# Tuning a nanobody against a DUF4426 protein

The target is a DUF4426 domain-containing protein from Gammaproteobacteria, possibly a single domain of it. The nanobody (VHH) sits against several of its β-strands and an adjoining loop.

Target sequence: MNPAPVTRKLAGVMLALVLCQFGQAEQSVEVGGYTVHYSVVPSTFLQPSVAARHNIVRANNRAVITIAARHERSMKPPSQISGSFTNLLSQKIALEFKQIVEGDARYFIAAFLYTSEEPLTFRIQLHLADGPKSVTFKQAVYAL

Starting nanobody: EVQLVESGGGLVQAGGSLRLSCVASGITVEETMMAWYRQPPGNERDWVATIMEGETYYADSVKGRFTVSRDNAKNTLYLQMNSLEPEDTATYYCWDSEFEIWGQGTLVTVSS

Predicted starting complex, target first:
């Protein structure tokens, strides 16, 4: 029997690898019938070719947040996303998301500046089939 | 203080039109995602329309009949409701995504 074909997703999966597979310690939340996977990693975790393809600057003071939303019964992607984070000083920073589409996979990515491993509170708005839904989570960026 | 105040509700005959207003203070309507919801008598609050970054989105039940818009100079969100049906009877609420604040609502009654 053939082994699991994980290798066939190499290029597109480079952004999605941070989102983890089912059964990993992946960060996720359910909202509006979607499972929303999120990750926050330093921009230097992206392969240079992936970062260049999406105009993401790899730097020690930059991180990316990646959001993938999957519906259990529908291929309908979220129609739009917005969001922000607040730091421990209660400063609110807007996130500029862009959508990446590879086949049936939909991912949203935003780059942002950060200065420390302080925990950040992310507030993400997803426009789903039945209107806007919010996802809030706390995550630190682990610098290398 | 953030506040949303809806107005423009009332009694209207089926097939008629009505325009709702939501005046905002403490936020800038141009810079935030805002939405209209409605709560029919005895039912849950349902999404109606959203305006976000100059884009508009509508629930299927109102698409083609309702139009959401805003006047940034007056810091006001609008809902133009045309071809009203008795099923559109509800209390209509304005909602802001940044603070998740609701207005007090304005009642729309569509008689048959």
């Amino acid at each position: 029997m053939n082994p699991a074909p994980v290798t066939r997703k190499l290029a597109g999966v480079m952004l999605a690898l941070v989102l983890c597979q089912f059964g990993q310690a992946e960060q996720s939340v359910e909202v509006g019938g979607y499972t929303v996977h999120y990750s926050v990693v330093p921009s230097t975790f992206l392969q240079p070719s992936v970062a260049a393809r999406h105009n993401i600057v790899r730097a020690n003071n930059r991180a990316v947040i990646t959001i993938a939303a999957r519906h259990e019964r529908s291929m309908k992607p979220p129609s739009q996303i917005s969001g922000s984070f607040t730091n421990l000083l209660s400063q609110k920073i807007a996130l500029e998301f862009k959508q990446i589409v590879e086949g049936d996979a939909r991912y949203f990515i935003a780059a942002f500046l950060y200065t420390s491993e302080e925990p950040l509170t992310f507030r993400i708005q997803l426009h789903l089939a039945d209107g806007p839904k919010s996802v809030t989570f706390k995550q630190a960026v682990y610098a290398l | 203080e953030v506040q949303l105040v809806e107005s423009g509700g009332g009694l209207v005959q089926a097939g008629g039109s009505l325009r709702l207003s939501c005046v905002a203070s403490g936020i800038t309507v141009e810079e935030t995602m805002m939405a209209w919801y409605r709560q029919p008598p005895g039912n849950e609050r349902d999404w109606v329309a959203t305006i976000m970054e100059g884009e508009t989105y509508y629930a299927d039940s109102v698409k083609g009949r309702f139009t959401v818009s805003r006047d940034n100079a007056k810091n006001t969100l609008y809902l133009q409701m045309n071809s009203l049906e008795p099923e559109d009877t509800a209390t209509y609420y304005c909602w802001d995504s940044e603070f998740e604040i609701w207005g007090q609502g304005t009642l729309v009654t569509v008689s048959s």

The target's strands offer mostly polar side chains, including Gln80, Ser82, Lys92, Arg123, Gln125 and His127, with Pro132 just past the loop. Numbering is sequential along each chain, with no antibody scheme applied. Every structure and effect on binding here is computed, not measured. Each mutant is built on and compared with the reference, the best design so far.

## W95G and E98P

In the binder's CDR3, Trp95 rests on the target's Pro132, and Glu98 forms a salt bridge with its Lys92. How does binding shift, if at all, with W95G and E98P?

It shifts sharply downward in the prediction, and no reliable pose emerges. Losing the indole ring, losing the charge or constraining the loop with proline could each be responsible.

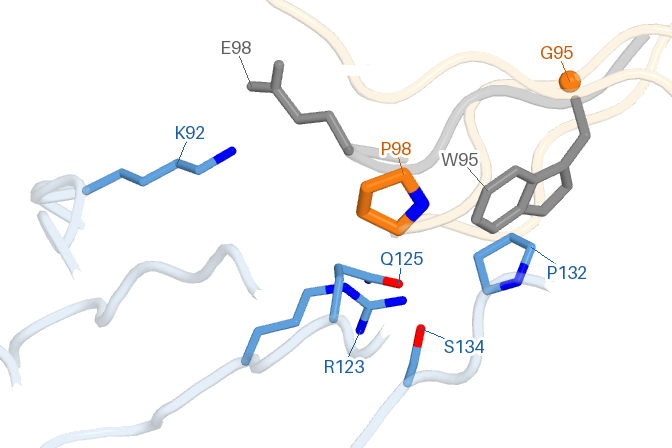
W95G and E98P overlaid on the earlier pose near Lys92 and Pro132, with old side chains gray, new ones orange and target residues blue. These views use one predicted model apiece and draw its polar contacts as dashes; the discussion ignores those that don't recur across predictions.

## M52F and E98Q

Met52 in CDR2 lies across the target's Gln80, Ile81 and Ser82, while Glu98 pairs with its Lys92. Would you regret ordering M52F with E98Q?

No, predicted binding improves, and this becomes the reference. Phe52 covers Gln80 and Ser82, and Gln98 trades the salt bridge for a backbone hydrogen bond to Lys92. The binder's Tyr57 also gains contact with Gln80, and its Glu100 a hydrogen bond to target Gln125. A flat ring may suit this strand, though either substitution could supply the gain.

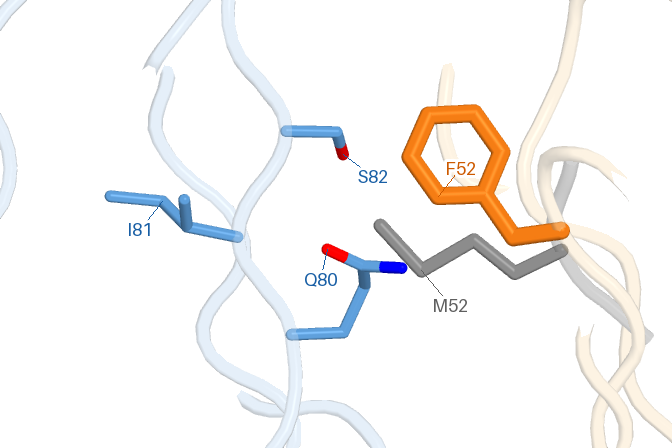
M52F beside the target's Gln80, Ile81 and Ser82.

## W95L

Trp95 now lies against the target's Gln125 and Pro132. Would you keep W95L or drop it?

Drop it; modelled binding suffers badly, and the nanobody cannot be placed with confidence. Leucine is also hydrophobic, so this lone substitution suggests that the position needs tryptophan's broad, flat surface.

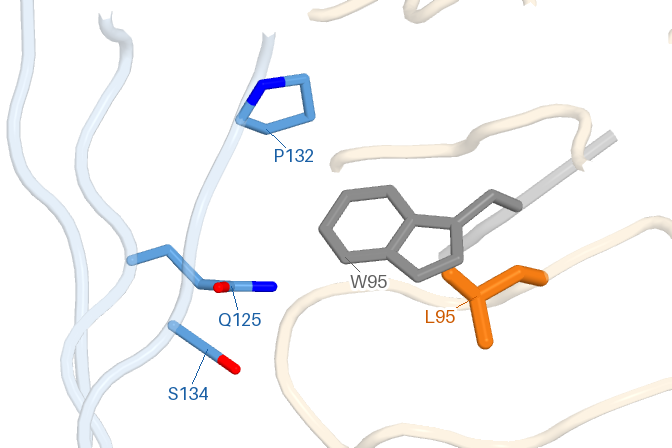
W95L near the target's Gln125, Pro132 and Ser134.

## M33T and W95Y

Met33 in CDR1 touches the target's His127 and Pro132, sharing the proline with the binder's Trp95. Is M33T with W95Y worth synthesizing for tighter binding?

No, it is predicted to bind far worse, with no dependable pose. Tyrosine may be too small a replacement for tryptophan, or threonine too short to reach where methionine does.

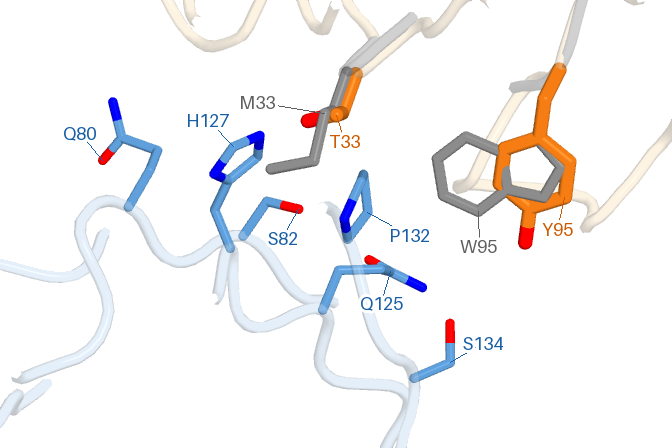
M33T and W95Y overlaid on the earlier pose near the target's Gln125, His127 and Pro132.

## A35G and F99Y

Ala35 in CDR1 only grazes the target's Pro132, as Phe99 in CDR3 does its Arg123. Which way, if any, does binding move with A35G and F99Y?

Computed binding falls steeply, and the pose is uncertain. Such faint contacts do not explain the loss; the nanobody's own shape may be disturbed.

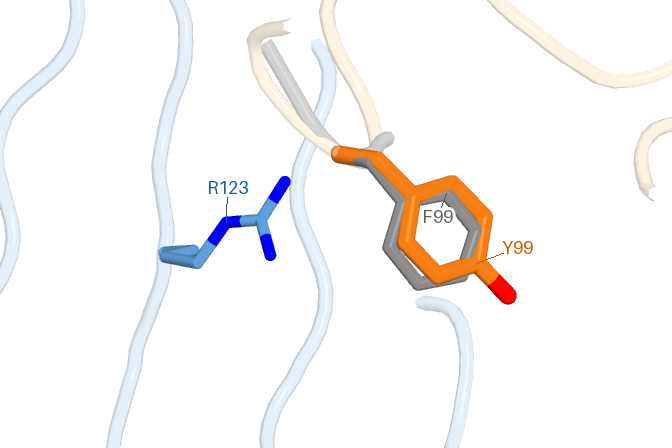
F99Y overlaid on the earlier pose beside the target's Arg123.

## F52L and S97Y

Phe52 covers the target's Gln80 and Ser82. Ser97 in CDR3 nestles against target Gln125, with a backbone hydrogen bond between them. Is F52L with S97Y an order you would regret?

Probably; expected binding gets much worse, and no convincing complex forms. Tyrosine could crowd the close approach to Gln125, while leucine gives up a flat ring.

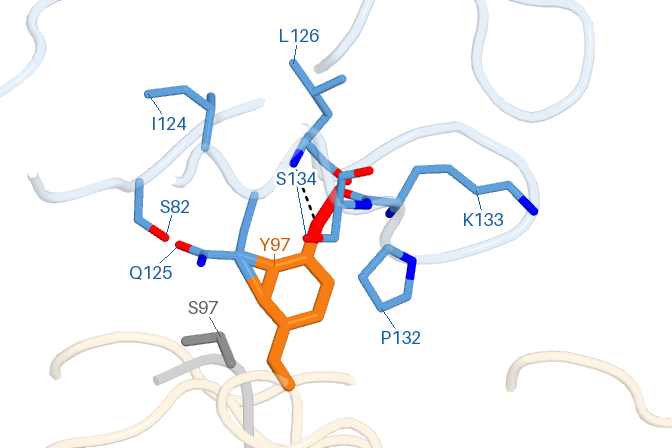
S97Y among the target's Ser82, Gln125 and Pro132.

## Y57N and S97N

Tyr57 in CDR2 spans the target's Ser79, Gln80 and His127 and hydrogen-bonds to Gln80, while Ser97 holds its Gln125. Should Y57N with S97N stay or go?

It should go; predicted binding suffers greatly, leaving the placement unresolved. Asparagine can form hydrogen bonds, but it may cover too little surface at 57 or take too much room at 97.

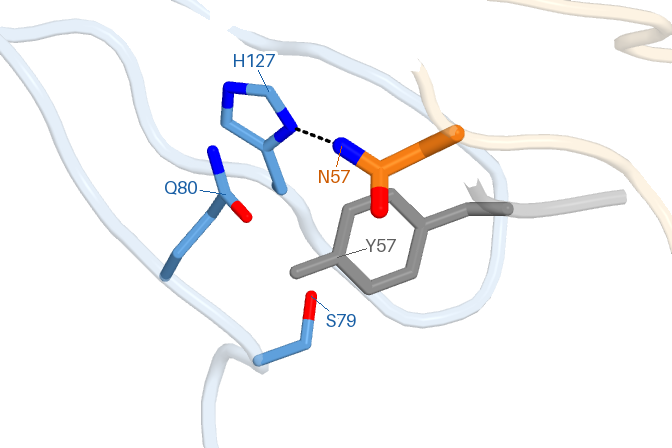
Y57N beside the target's Ser79, Gln80 and His127.

## S97K

Here only Ser97, the binder's backbone partner for target Gln125, changes. Is S97K worth making if you want tighter binding?

No, it is expected to bind far worse, and no trustworthy pose appears. Lysine may be too long, and its charge may be unwelcome near the target's Arg123.

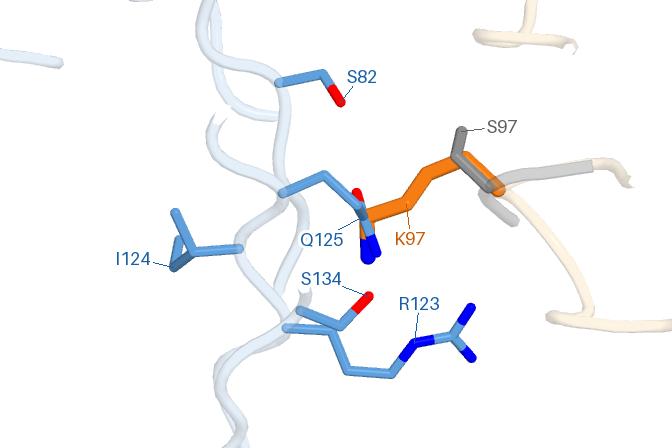
S97K overlaid on the earlier pose near the target's Arg123 and Gln125.

## F52Y and Y57V

The binder's Phe52 and Tyr57 share the target's Gln80, the former also reaching Ser82 and the latter Ser79 and His127. How does binding respond to F52Y with Y57V?

It drops a long way in the prediction, without a settled pose. Valine probably cannot span what tyrosine does, though the added hydroxyl at 52 might also interfere.

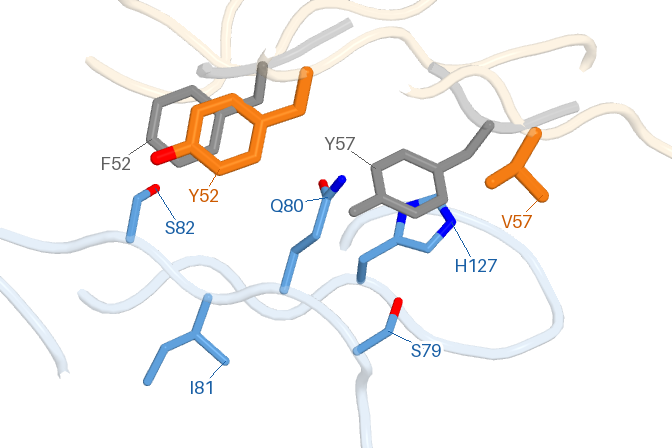
F52Y and Y57V along the target's Ser79, Gln80, Ser82 and His127.

## S97Q and E100T

In CDR3, Ser97 and Glu100 both hydrogen-bond to the target's Gln125, and Glu100 also to its Ser134. Would you be sorry to have ordered S97Q with E100T?

Probably; computed binding is much weaker, and the arrangement of the complex is unclear. Glutamine may crowd the strand, and threonine may fall short of glutamate's partners.

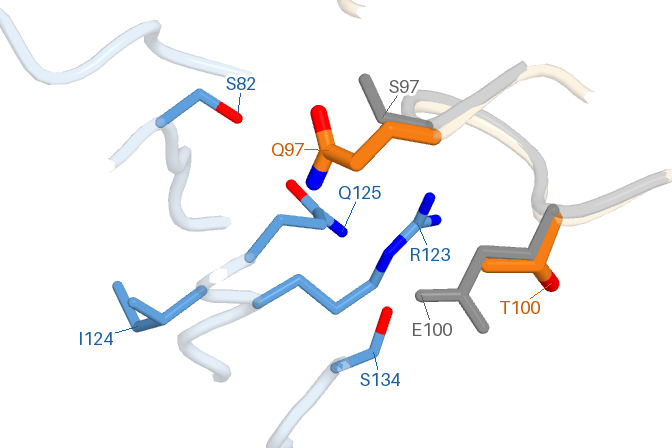
S97Q and E100T overlaid on the earlier pose near the target's Arg123, Gln125 and Ser134.

## E53N and F99G

Glu53 in CDR2 just brushes the target's Gln80, and Phe99 hardly reaches its Arg123. Would you keep or drop E53N with F99G?

Keep it; predicted binding improves, making this the reference. Asn53 hydrogen-bonds to Gln80, while Gly99 only skims target Lys92. An amide can both donate and accept hydrogen bonds, which suits a glutamine partner, and glycine may let CDR3 relax. The two effects cannot be separated here.

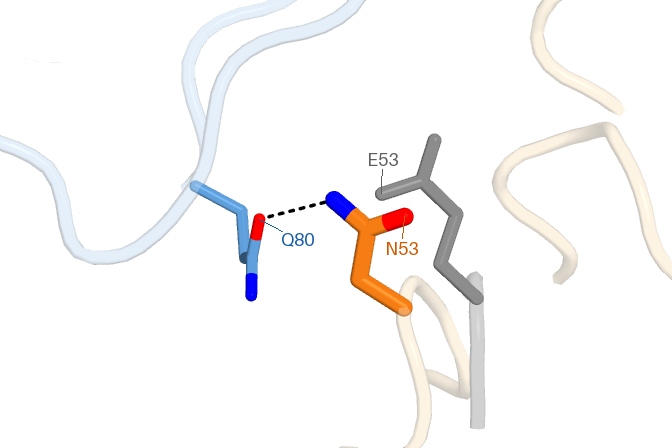
E53N beside the target's Gln80.

## A35G and T50S

Thr50 in CDR2 leans on and hydrogen-bonds to the target's His127, and Ala35 lightly touches its Pro132. Does A35G with T50S merit synthesis?

No, modelled binding is far worse. Ser50 keeps the His127 bond and contacts Pro132, but no longer rests against the histidine, and Gly35 has no consistent contact. The binder's Met33 moves from His127 to Gln125, Asn53 loses its bond to Gln80, and Ser97 its backbone bond to Gln125. Removing these methyl groups may loosen the packing that aligns the loops.

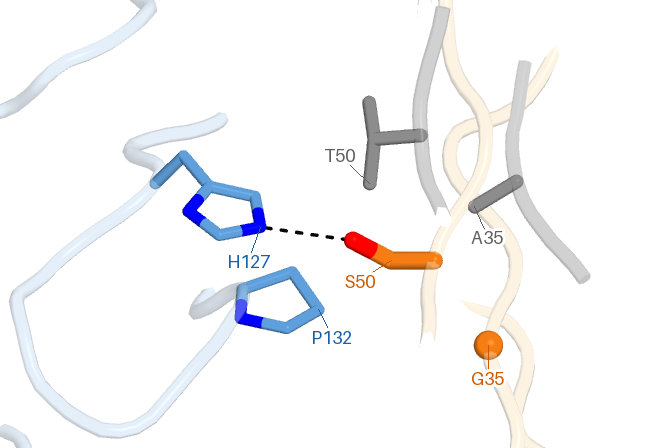
A35G and T50S near the target's His127 and Pro132.

## T50Y and G99N

Thr50 engages the target's His127, while Gly99 sits at the fringe of its Lys92. Where do T50Y and G99N take binding?

Predicted binding goes far downward. Tyr50 hydrogen-bonds to His127 and lies against it and Pro132, and Asn99 grazes target Arg123, but the pose shifts. The binder's Met33 and framework Trp47 lose His127, and Tyr57 loses Ser79, although Met33 and Phe52 find other contacts. The larger ring may displace its neighbours.

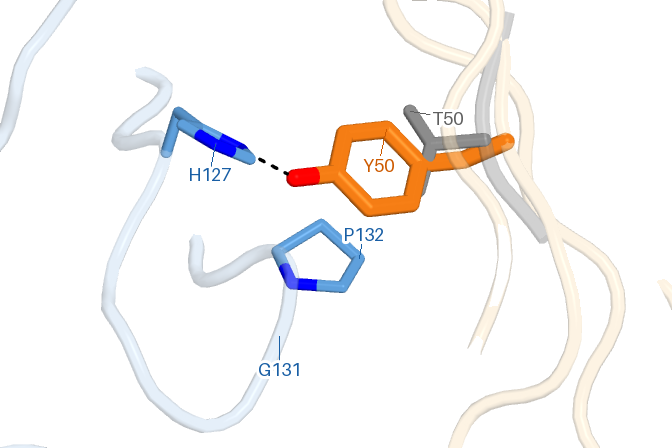
T50Y near the target's His127, Gly131 and Pro132, with the old binder overlaid on the new pose.

## S97H

Ser97 still meets the target's Gln125 through close contact and a backbone hydrogen bond. Would ordering S97H bring regret?

Probably; expected binding gets far worse. His97 touches Gln125 but loses the backbone bond. Also gone are the binder's hydrogen bonds from Asn53 to Gln80 and Gln98 to Lys92, and Met33's contact with His127. The ring plausibly props CDR3 away from the strands.

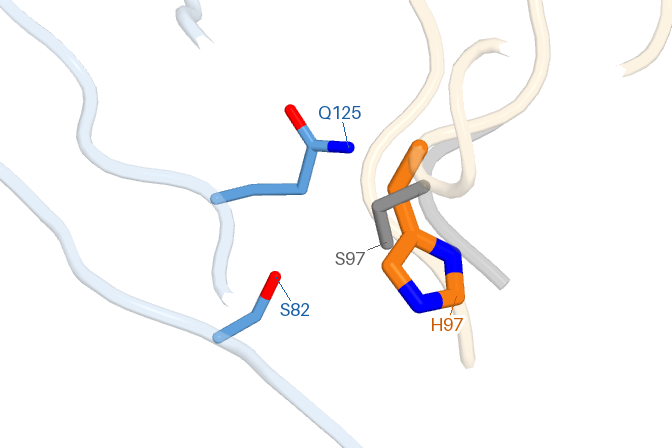
S97H beside the target's Ser82 and Gln125.

## S97I

S97I puts a branched hydrocarbon where the binder's serine meets target Gln125. Would you keep it or drop it?

Drop it; computed binding suffers, though less than with histidine. Ile97 contacts Gln125 and Pro132 but lacks the backbone bond. In the binder, Trp95 loses Pro132, Met33 loses His127, and Gln98 loses its bond to Lys92. The added bulk seems to gain contact at its neighbours' expense.

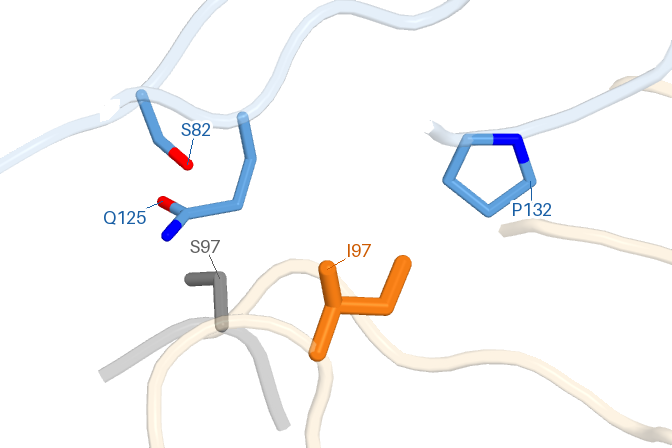
S97I among the target's Ser82, Gln125 and Pro132.

## F52M and E100K

Phe52 lies over the target's Gln80 and Ser82, and Glu100 hydrogen-bonds to its Gln125 and Ser134. Is F52M with E100K worth synthesizing?

No, it is predicted to bind far worse and has no credible pose. The starting design docks with methionine at 52, so suspicion falls on the positive charge near target Arg123, although neither substitution is tested alone.

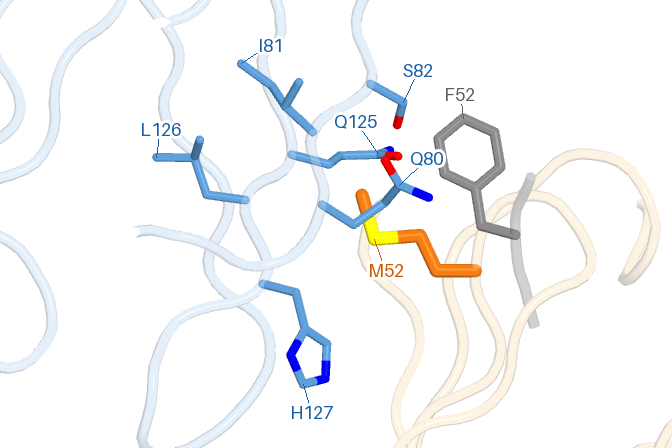
F52M near the target's Gln80, Ile81 and Ser82.

## N53R and S97L

The binder's Asn53 hydrogen-bonds to target Gln80, and Ser97 to target Gln125. How does binding shift, if at all, with N53R and S97L?

It shifts downward in the prediction. Arg53 forms a salt bridge with the target's Glu96, and Leu97 touches Gln125 and Pro132, but the old residues' hydrogen bonds disappear. The binder's Tyr57 also loses its bond to Gln80, and Met33 trades His127 and Pro132 for Gln125. The new contacts apparently do not repay those losses.

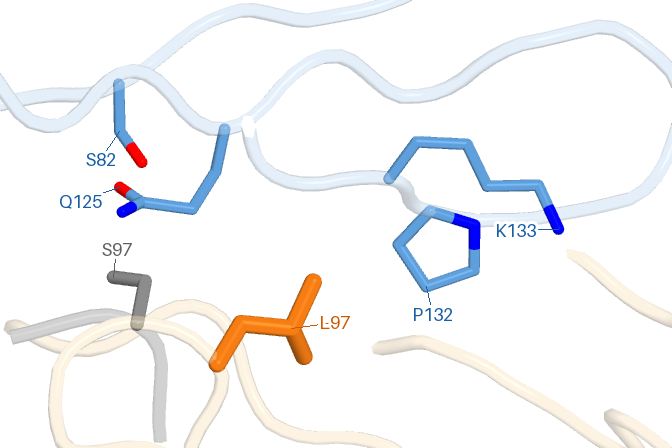
S97L among the target's Ser82, Gln125 and Pro132.

## Q98W

Gln98 in CDR3 meets the target through a backbone hydrogen bond to Lys92. Would you regret ordering Q98W?

No, modelled binding improves, and this mutant becomes the reference. Trp98 keeps the backbone bond and settles against the target's Lys92 and Ala94. The indole probably covers lysine's hydrocarbon stem and alanine's methyl group, adding nonpolar contact without displacing the loop.

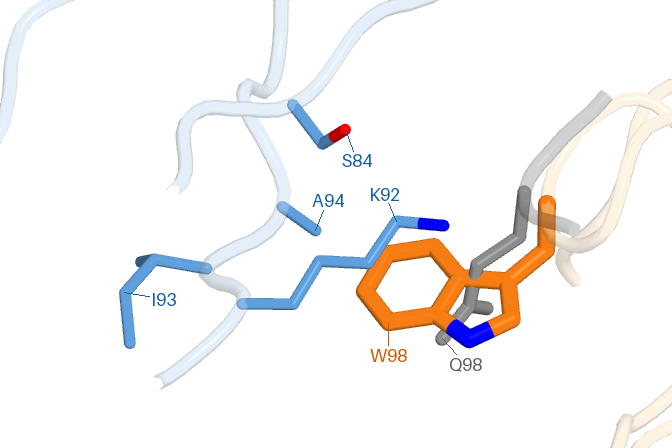
Q98W beside the target's Ser84, Lys92, Ile93 and Ala94.

## What this target wants from a binder

The best design carries M52F, E53N, E98W (by way of glutamine) and F99G. It is predicted to bind far better than the start, with a confidently modelled interface.

Final nanobody: EVQLVESGGGLVQAGGSLRLSCVASGITVEETMMAWYRQPPGNERDWVATIFNGETYYADSVKGRFTVSRDNAKNTLYLQMNSLEPEDTATYYCWDSWGEIWGQGTLVTVSS

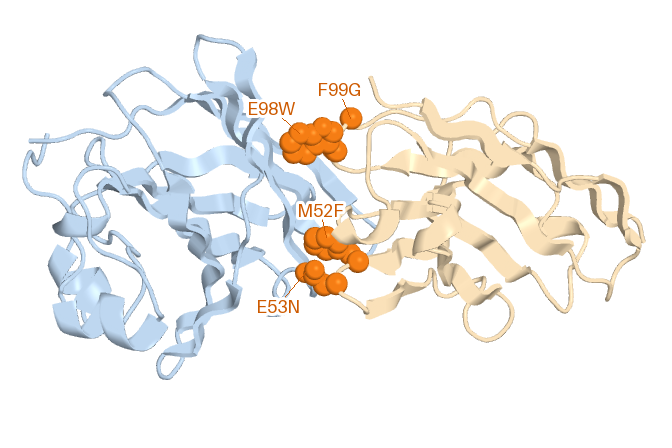
The whole final complex, with the target pale blue, the binder pale orange and side chains that differ from the start as orange spheres.

The predictions favor aromatic side chains spread over this largely polar surface. On the binder, that means tryptophan at 95 against the target's Gln125 and Pro132, and tryptophan at 98 against its Lys92 and Ala94, both supported by single substitutions. Phe52 and Tyr57 around target Gln80 also appear preferred, though their evidence comes from paired changes. Framework Trp47 covers the target's His127 and adjoining loop but is never varied.

Between the rings, the predictions favor polar residues that fit closely. The clearest is the binder's small Ser97, with its backbone bond to target Gln125: every mutant that enlarges it fares worse. Paired changes also support Thr50 facing His127, Asn53 facing Gln80, and an acidic Glu100, which in the final design forms a salt bridge with Arg123 and hydrogen-bonds to Gln125 and Ser134. The binder's Met33 and Ala35 seem best left alone, and glycine serves at 99.

The predictions argue against shrinking Trp95 or adding bulk at 97 and, less certainly, against removing the ring at 57, resizing Thr50 or reversing the charge at 100. They favor added contact where it leaves the surrounding hydrogen bonds and packing in place.